# Tuning a helical minibinder against a DUF3231 protein

A tyrosine sits beside a methionine and an isoleucine on one helix of the target, offering both a ring for packing and a hydroxyl for hydrogen bonding. The target is a DUF3231 family protein from Bacillaceae, possibly a single domain of it, and the binder is a three-helix miniprotein of 94 residues.

Target sequence: MSNPFEAVWNTLKTLVDKEPKSPLHVGEVMSIWTYLAMIDEAIRYEEVGLNTTTDNEVKELLIDAKKICESQSQRLSDFMNLIS

Starting binder: GRKKRDDDDDDEDDDREELIEALEEVFGPDVREDLERVREILFKVYRRLSKKDGNNPIYRELIRRLMEILQKLLAGESVARDAAYRLVERKMER

Computed backbone of the complex, before any changes:
């Protein structure tokens, strides 16, 4: 599978080509997908940190951060599925 | 109690309500507070790592990059929120 930005780009091209609609709709979808990709990248870095640290306090802090990011990623993904 | 009818129940009202709820869950005030909390958590992690003698510089770099991603999320949240709001308005129009 290609990188996530290529997948977003291909999706946007399909939306524009399939039905010519307001350019605002396409740009808004791209903005939200880009935001979701950044949340998911943050989760990946949090996971690497968790697997690298030997400091239990750092581990607990990263678990908390990851839970928050995962919740937001799931809610945003659910929103994108609902609106598309 | 939701009103139940035949198989031709009005999906439009349910869809609108679900969409509004999803928007508020994604971009409600708690979301901004949660992102700010994540930034505070990461700052605590970074300070703790800087204080420890001989901490792993690769690990410190990972946390620094994560803080940069978080800063971009916080800076872009309003743009993403406005985009989501406009999409909901289009869907609810009619």
């Amino acid at each position: 599978m290609s990188n996530p930005f290529e997948a977003v780009w291909n999706t946007l091209k399909t939306l524009v080509d399939k039905e010519p609609k307001s350019p605002l709709h396409v740009g808004e979808v791209m903005s939200i997908w880009t935001y979701l990709a950044m949340i998911d990248e943050a989760i990946r870095y949090e996971e690497v940190g968790l697997n690298t640290t030997t400091d239990n306090e750092v581990k607990e802090l990263l678990i908390d951060a990851k839970k928050i990011c995962e919740s937001q990623s799931q809610r945003l993904s659910d929103f994108m599925n609902l609106i598309s | 109690g939701r009103k139940k009818r035949d198989d031709d129940d009005d999906d439009e009202d349910d869809d609108r309500e679900e969409l509004i709820e999803a928007l508020e869950e994604v971009f409600g005030p708690d979301v901004r507070e949660d992102l700010e909390r994540v930034r505070e958590i990461l700052f605590k992690v970074y300070r703790r790592l800087s204080k420890k003698d001989g901490n792993n510089p690769i690990y410190r770099e990972l946390i620094r990059r994560l803080m940069e991603i978080l800063q971009k999320l916080l800076a872009g949240e309003s743009v993403a929120r406005d985009a989501a709001y406009r999409l909901v308005e289009r869907k609810m129009e009619r």

Every structure and outcome here is an in silico prediction, not a measurement. Each candidate adds script-chosen mutations to the running best, and these carry forward only if predicted binding improves. Mutations are always in the binder, and the residues they contact belong to the target.

## Candidate 1

For this binder, Val31→Tyr + Asp34→Thr + Arg37→Tyr is predicted to be binding-neutral. On helix 2, Tyr31 trades valine's backbone hydrogen bond to target Gln72 for packing there, and both packs against and hydrogen-bonds to Tyr35. Thr34 only grazes Ile68, while Tyr37 preserves arginine's contact with it. Binder Phe27 and Leu35 lose their packing, perhaps cancelling the gains.

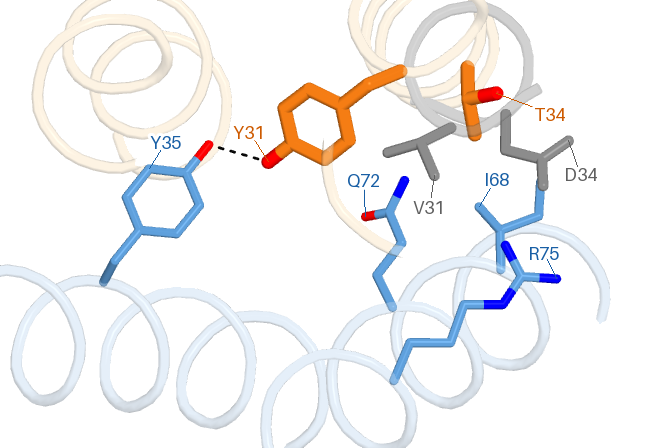
Val31→Tyr and Asp34→Thr near target Tyr35, Ile68 and Gln72, with old side chains gray, new ones orange and target residues blue. Throughout, dashed lines are the polar contacts of just the one model drawn; the text counts only contacts that most of the models share.

## Candidate 2

Leu23→Phe + Leu66→His + Glu77→Met is neutral for modelled binding. Phe23, on helix 1, rests against target Phe79 as leucine did. On helix 3, His66 keeps leucine's packing against Ala42, Tyr45 and Glu46, adding hydrogen bonds to Glu46 and the Ala42 backbone. Met77 largely gives up Tyr35. Burying a polar group costs it its water, which may explain why the new bonds bring no net gain.

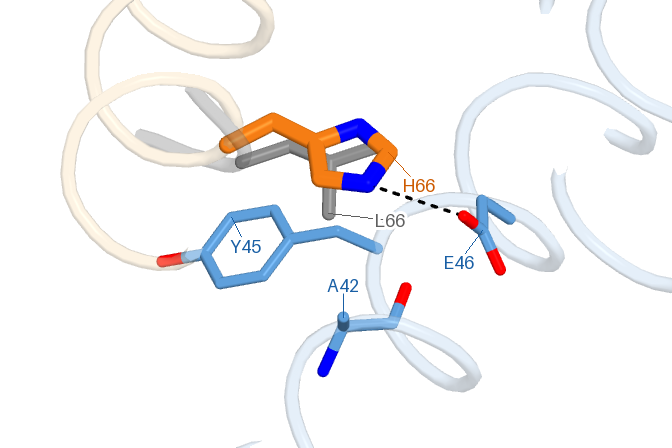
Leu66→His beside target Ala42, Tyr45 and Glu46.

## Candidate 3

If the binder undergoes Ala22→His + Ile69→Leu + Leu87→Val, its complex with the target is expected to form less readily. His22 moves from target Phe79 to Leu82. The shorter Val87 keeps Ile83 but no longer reaches His25, Glu28 or Val29, a plausible source of the loss. Leu69 touches the same residues as isoleucine, so its contacts reveal no penalty.

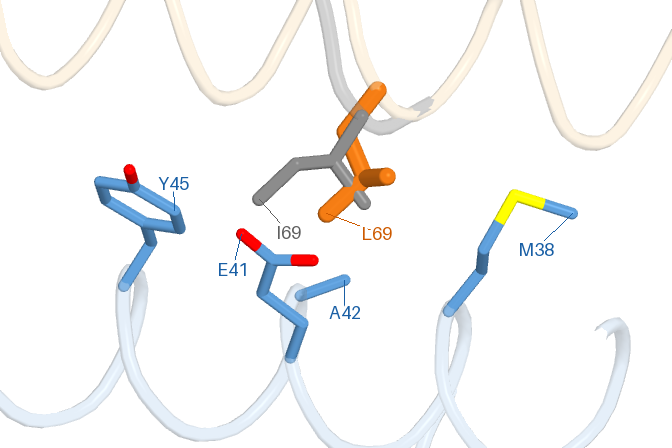
Ile69→Leu among target Met38, Glu41, Ala42 and Tyr45.

## Candidate 4

Under Leu66→Gln + Glu77→Asp + Arg90→Lys, predicted binding is worse. Gln66 retains target Tyr45 and Glu46 but loses Ala42, without the hydrogen bonds that histidine made. Asp77 hardly reaches Tyr35, and Lys90 exchanges a hydrogen bond to Ser22 for a salt bridge with Glu28. The thinner packing may outweigh the new charge pair.

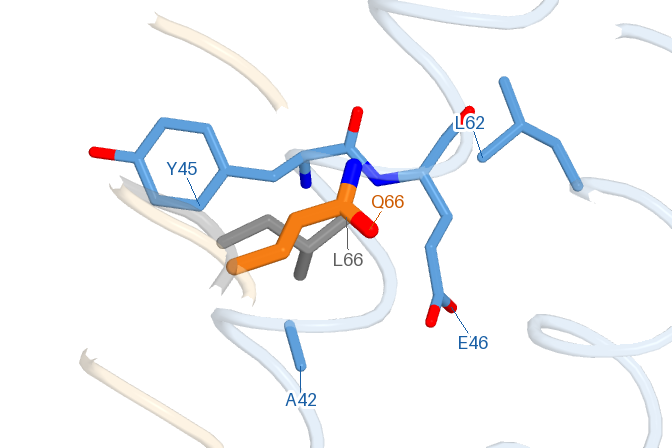
Leu66→Gln with target Ala42, Tyr45, Glu46 and Leu62.

## Candidate 5

For this binder, Leu19→Tyr + Lys52→Asp + Arg90→Glu greatly hinders predicted binding. Tyr19 abandons leucine's packing on target Leu82 and Ile83, and Glu90 finds no lasting partner. In a binder loop, Asp52 puts a negative charge beside target Asp55, where lysine formed a salt bridge. Repulsion and lost packing could both contribute, and the whole binder shifts position.

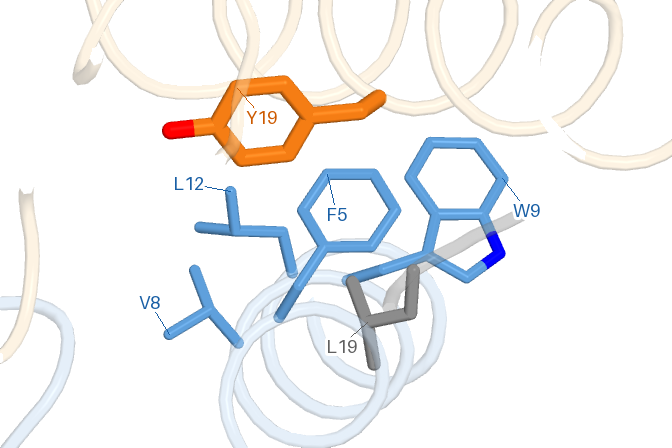
Leu19→Tyr with target Phe5, Val8, Trp9 and Leu12, the old binder overlaid on the new pose.

## Candidate 6

Ile41→Arg + Leu62→Phe + Lys72→Arg is favorable for predicted binding. On helix 3, Phe62 keeps target Tyr45 and trades Val48 for Gly49, whose lack of a side chain may leave room for a ring. Arg72 forms a salt bridge with target Glu41, where lysine merely brushed Met38. On helix 2, Arg41 keeps Leu61 but releases Asp64 and Ala65. No mutation can be credited alone, and all three enter the new running best.

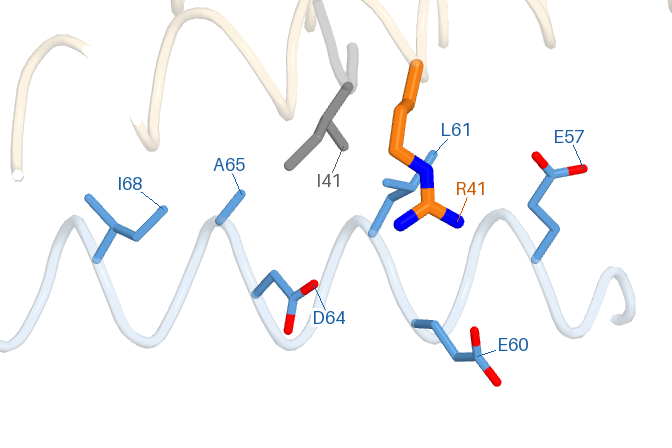
Ile41→Arg near target Leu61, Asp64 and Ala65.

## Candidate 7

If the binder undergoes Phe62→Ile + Ala84→Ser + Arg86→Leu, the modelled complex forms far less readily. Ile62 returns from target Gly49 to Val48, much like the original leucine. Ser84 loses alanine's contact with Phe79, and Leu86 forfeits both packing and a salt bridge with Glu28. The pose moves, possibly because two nearby anchors on helix 3 disappear together.

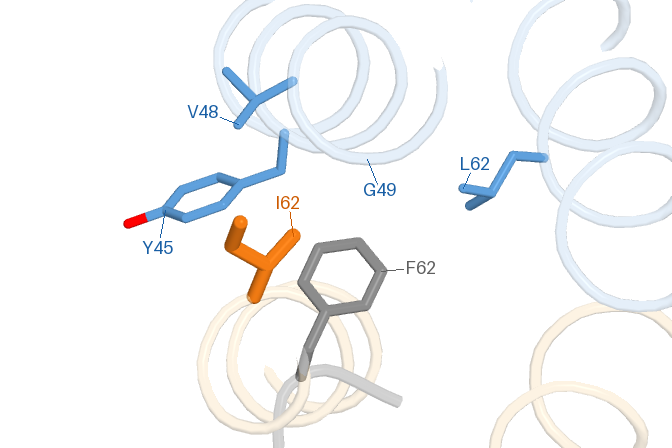
Phe62→Ile against target Tyr45, Val48 and Gly49.

## Candidate 8

Under Ala22→Glu + Glu25→Asp + Ala80→Trp, computed binding is worse. Glu22 packs against target Leu82, which alanine only skimmed, and Asp25 keeps the backbone hydrogen bond to Arg75. Trp80 extends from Tyr35 to Leu76, while binder Glu18 and Glu77 lose their packing. A charge beside a nonpolar patch, or crowding by the indole, could be responsible.

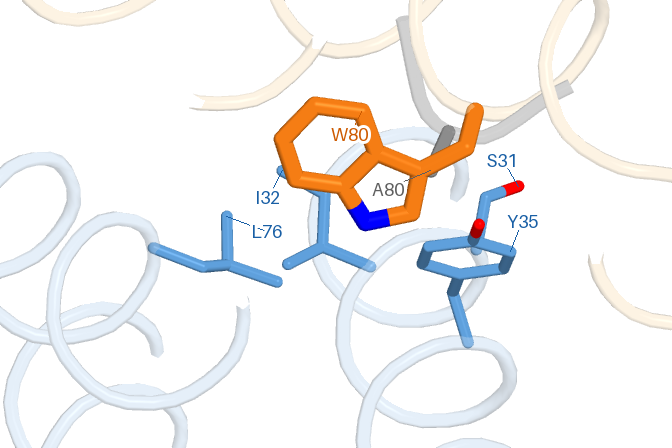
Ala80→Trp among target Ile32, Tyr35 and Leu76.

## Candidate 9

For this binder, Glu25→Trp + Arg48→Thr + Arg94→Tyr makes little difference to predicted binding. Trp25 retains the backbone bond to target Arg75 and adds packing there. Tyr94, at the C-terminus, lies against Glu19 as arginine did. Thr48 drops the salt bridges to Asp55 and Glu57, so these either contribute little or are offset by the other changes.

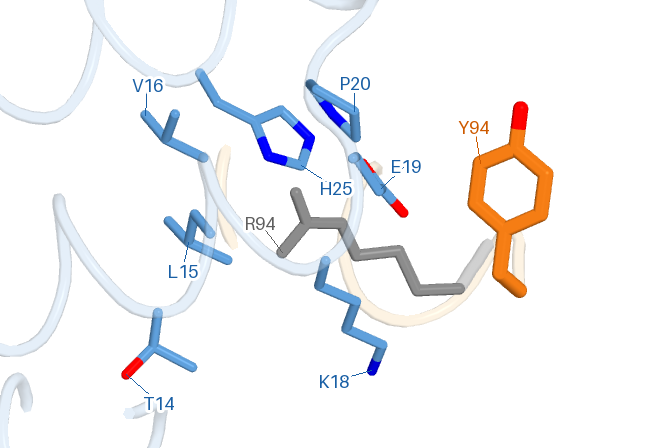
Arg94→Tyr near target Lys18, Glu19 and Pro20.

## Candidate 10

Gly76→Trp + Ala83→His + Arg86→Lys is predicted to be unfavorable for binding. Where glycine scarcely met the target, Trp76 covers Ser31, Thr34, Tyr35 and Met38, and His83 adds a hydrogen bond to Ser31. However, Lys86 loses the Glu28 salt bridge, and binder Lys91 loses its bond to the Ile83 backbone. The added bulk may disturb how helix 3 sits.

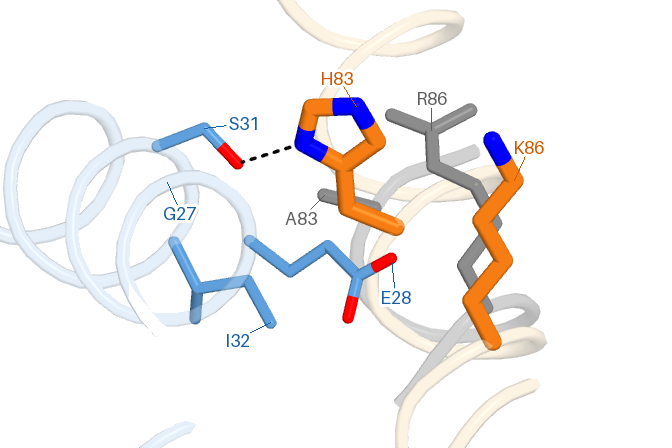
Ala83→His and Arg86→Lys beside target Glu28, Ser31 and Ile32.

## Candidate 11

If the binder undergoes Arg41→Lys + Glu77→Phe + Lys91→Leu, the complex is expected to form about as readily. Lys41 packs on target Leu61 just as arginine does, while Phe77 only brushes Tyr35 and Gln72. Leu91 cannot hydrogen-bond to the backbone of Ile83 and Ser84 as lysine did, but it keeps the Ile83 packing, which may suffice.

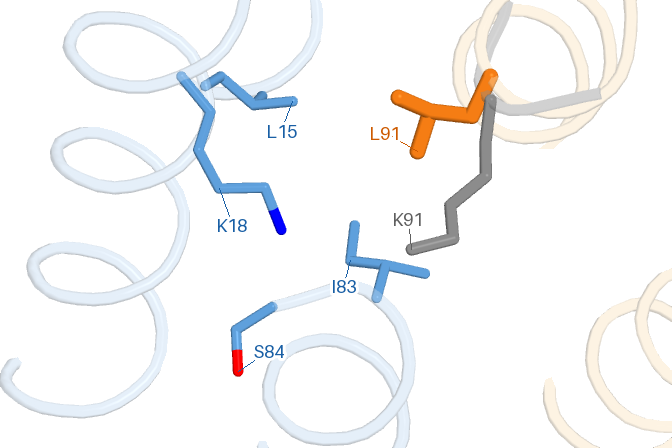
Lys91→Leu next to target Ile83 and Ser84.

## Candidate 12

Under Glu18→Asp + Arg86→His + Arg90→Tyr, predicted binding is essentially unaffected. Asp18 falls away from target Leu82. Both arginines give up salt bridges with Glu28, but His86 still packs against that glutamate and hydrogen-bonds to it. Tyr90 keeps His25 and loses Leu24. A hydrogen bond may therefore serve Glu28 in place of a charge pair.

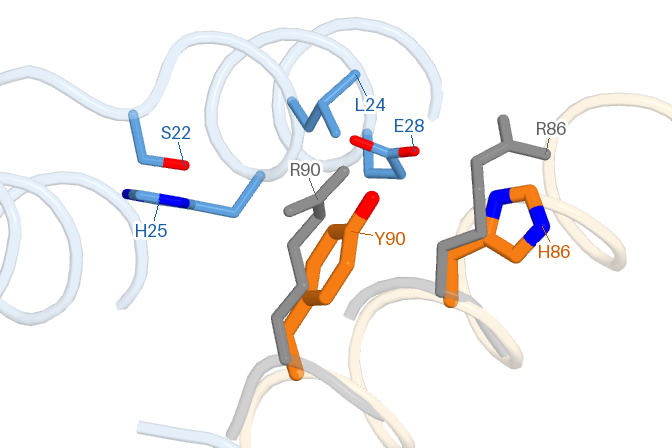
Arg86→His and Arg90→Tyr near target Leu24, His25 and Glu28.

## Candidate 13

For this binder, Leu19→Met + Ala22→Met + Arg41→Val is binding-neutral in the model. Met19 keeps target Leu82 and Ile83 and adds Phe79, while Met22 spreads across Asp78, Phe79 and Leu82. Val41 preserves the Leu61 contact. Flexible, nonpolar methionine seems to suit the patch facing helix 1, though the wider coverage yields no net benefit.

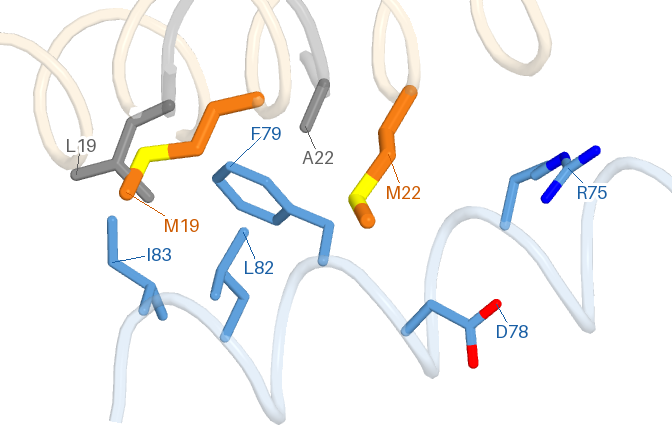
Leu19→Met and Ala22→Met over target Asp78, Phe79, Leu82 and Ile83.

## Candidate 14

Arg65→Val + Leu73→Thr + Leu87→Tyr is neutral for predicted binding. Val65 still meets target Tyr45. Thr73 keeps Tyr35 but withdraws from Met38 and Ile39, and Tyr87 swaps Glu28 and Val29 for His25 and Ile83. Binder Val38 and Ala80 gain packing on Ala65 and Ile32, respectively, which may compensate for the smaller side chain at 73.

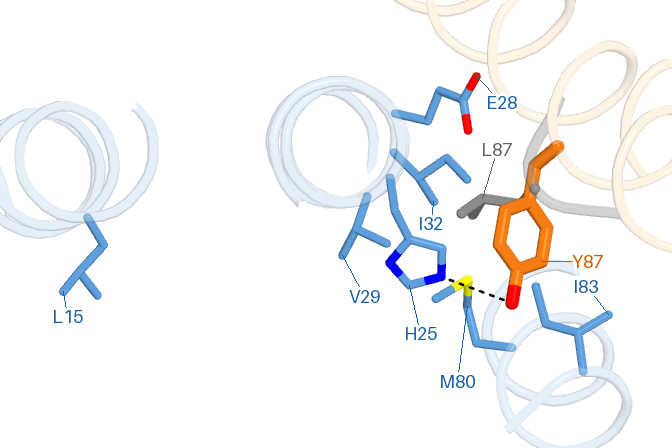
Leu87→Tyr among target His25, Glu28, Val29 and Ile83.

## Candidate 15

If the binder undergoes Val38→Ile + Glu77→Phe + Arg94→Lys, the complex is predicted to form more readily. Valine barely reached target Leu61, Asp64 and Ala65, whereas Ile38, one carbon larger, packs against them and Ile68. Lys94 turns packing on Glu19 into a salt bridge, and binder Glu25 and Arg41 gain bridges to Arg75 and Asp64, respectively.

Phe77 makes only glancing contact and appeared in a neutral candidate earlier. Better filling at 38 is thus an attractive explanation, although it is not isolated. All three mutations join the running best.

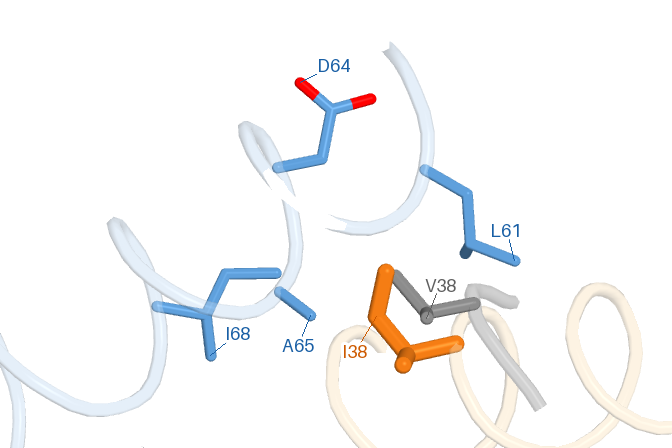
Val38→Ile against target Leu61, Asp64, Ala65 and Ile68.

## Candidate 16

Under Arg41→Asn + Leu66→Trp + Ala84→Ile, computed binding is much worse. Asn41 replaces the salt bridge to target Asp64 with hydrogen bonds to Asp64 and the Leu61 backbone. Trp66 leaves Ala42, bonds to Glu46 and reaches Tyr45, Leu62 and Ala65. Ile84 adds Ile32 to its Phe79 contact. Yet binder Leu19 and Leu35 lose packing, suggesting that the larger side chains wedge the surfaces apart.

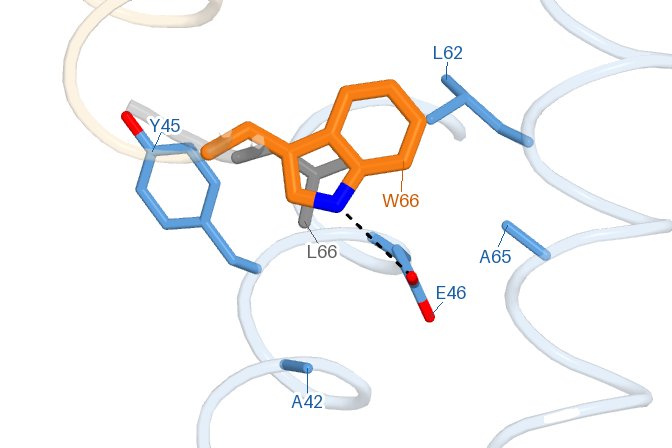
Leu66→Trp among target Tyr45, Glu46, Leu62 and Ala65.

## Candidate 17

For this binder, Phe27→Tyr + Leu35→Arg + Ile69→Val is expected to hinder binding severely. Tyr27 loosens phenylalanine's hold on target Tyr35 and Leu76. Arg35 exchanges packing on Ile68 for hydrogen bonds to Tyr35 and Gln72, while the smaller Val69 loses Glu41. Putting a hydroxyl and a charge where nonpolar side chains packed probably costs more than the bonds repay.

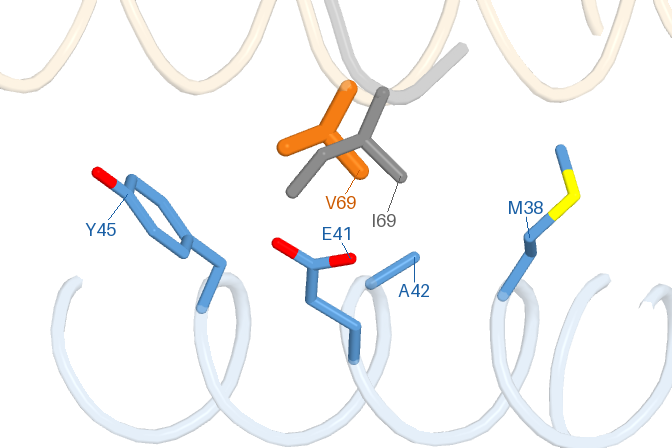
Ile69→Val with target Met38, Glu41, Ala42 and Tyr45.

## Candidate 18

Ile38→Leu + Ile69→Leu + Leu73→Gln is unfavorable for modelled binding. Leu38 retains only target Ala65, and Leu69 loses Ala42. Leucine has isoleucine's volume but branches farther from the backbone, so shape may matter at both positions. Gln73 hydrogen-bonds to Tyr35 and Gln72 while leaving Met38 and Ile39, though threonine also left those two in a neutral candidate.

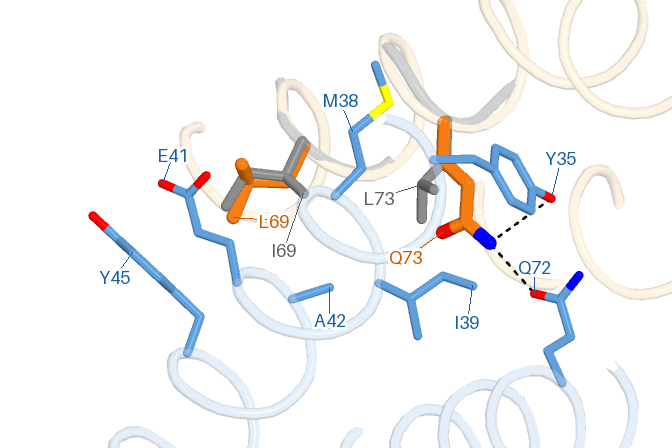
Leu73→Gln and Ile69→Leu near target Tyr35, Ala42, Tyr45 and Gln72.

## Candidate 19

If the binder undergoes Glu25→Asp + Arg48→His + Lys94→His, the predicted complex forms about as readily. Asp25 keeps its backbone bond to target Arg75 but loses the salt bridge. His48 lets go of Asp55 and Glu57, and His94 hardly touches Glu19. These charge pairs appear dispensable, perhaps because water competes well for them.

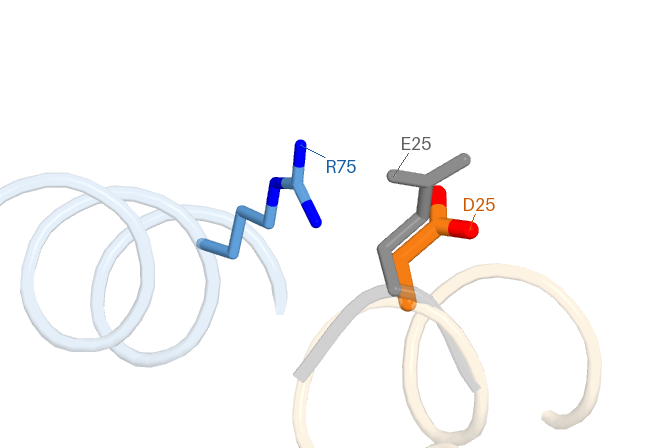
Glu25→Asp beside target Arg75.

## The resulting design

The overall best is candidate 15, which carries Val38→Ile + Ile41→Arg + Leu62→Phe + Lys72→Arg + Glu77→Phe + Arg94→Lys. It is predicted to bind better than the starting design, with a confidently modelled interface.

Final binder: GRKKRDDDDDDEDDDREELIEALEEVFGPDVREDLERIRERLFKVYRRLSKKDGNNPIYREFIRRLMEILQRLLAGFSVARDAAYRLVERKMEK

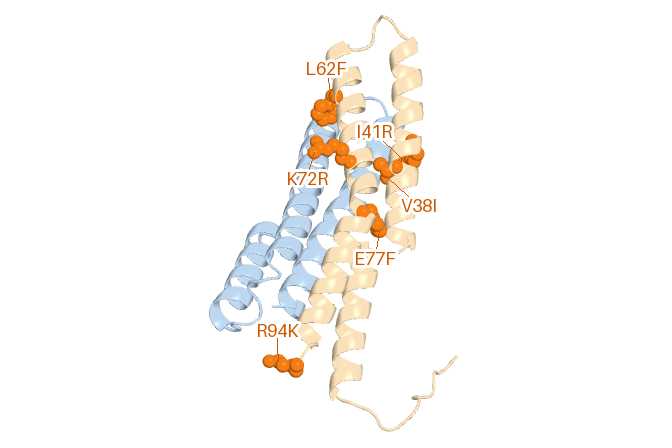
The final complex, with the target pale blue, the binder pale orange and side chains that differ from the start as orange spheres.

## What this target wants

The predictions favor well-fitted nonpolar packing, although grouped mutations make each preference an inference. On helix 2, that means binder Ile38 against target Leu61, Ala65 and Ile68, supported by binder Leu35. On helix 3, it means Phe62 over target Tyr45 and Gly49, Leu66 and Ile69 near Ala42, and Leu73 at Tyr35, with histidine tolerated at 66 and threonine at 73. Helix 1 is best served by Phe27 against target Tyr35 and Leu76, and by leucine or methionine at 19, facing Leu82 and Ile83.

Among polar contacts, the predictions favor arginine or histidine at binder position 86, bonding to target Glu28. Arg41 and Arg72 arrive with an improvement, but position 41 also accepts lysine or valine, and Arg72 has no steady contact in the final model. The salt bridges from binder positions 25, 48 and 94 look optional.

The predictions argue against an acid facing target Asp55, polar replacements at binder positions 22, 27 and 35, and tryptophan at 66, 76 or 80. They also favor leaving binder Ile69 and Ala84 alone, since every candidate that changes either fares worse. Extra contacts alone do not ensure better predicted binding, so choose side chains that fill the available space without displacing their neighbours.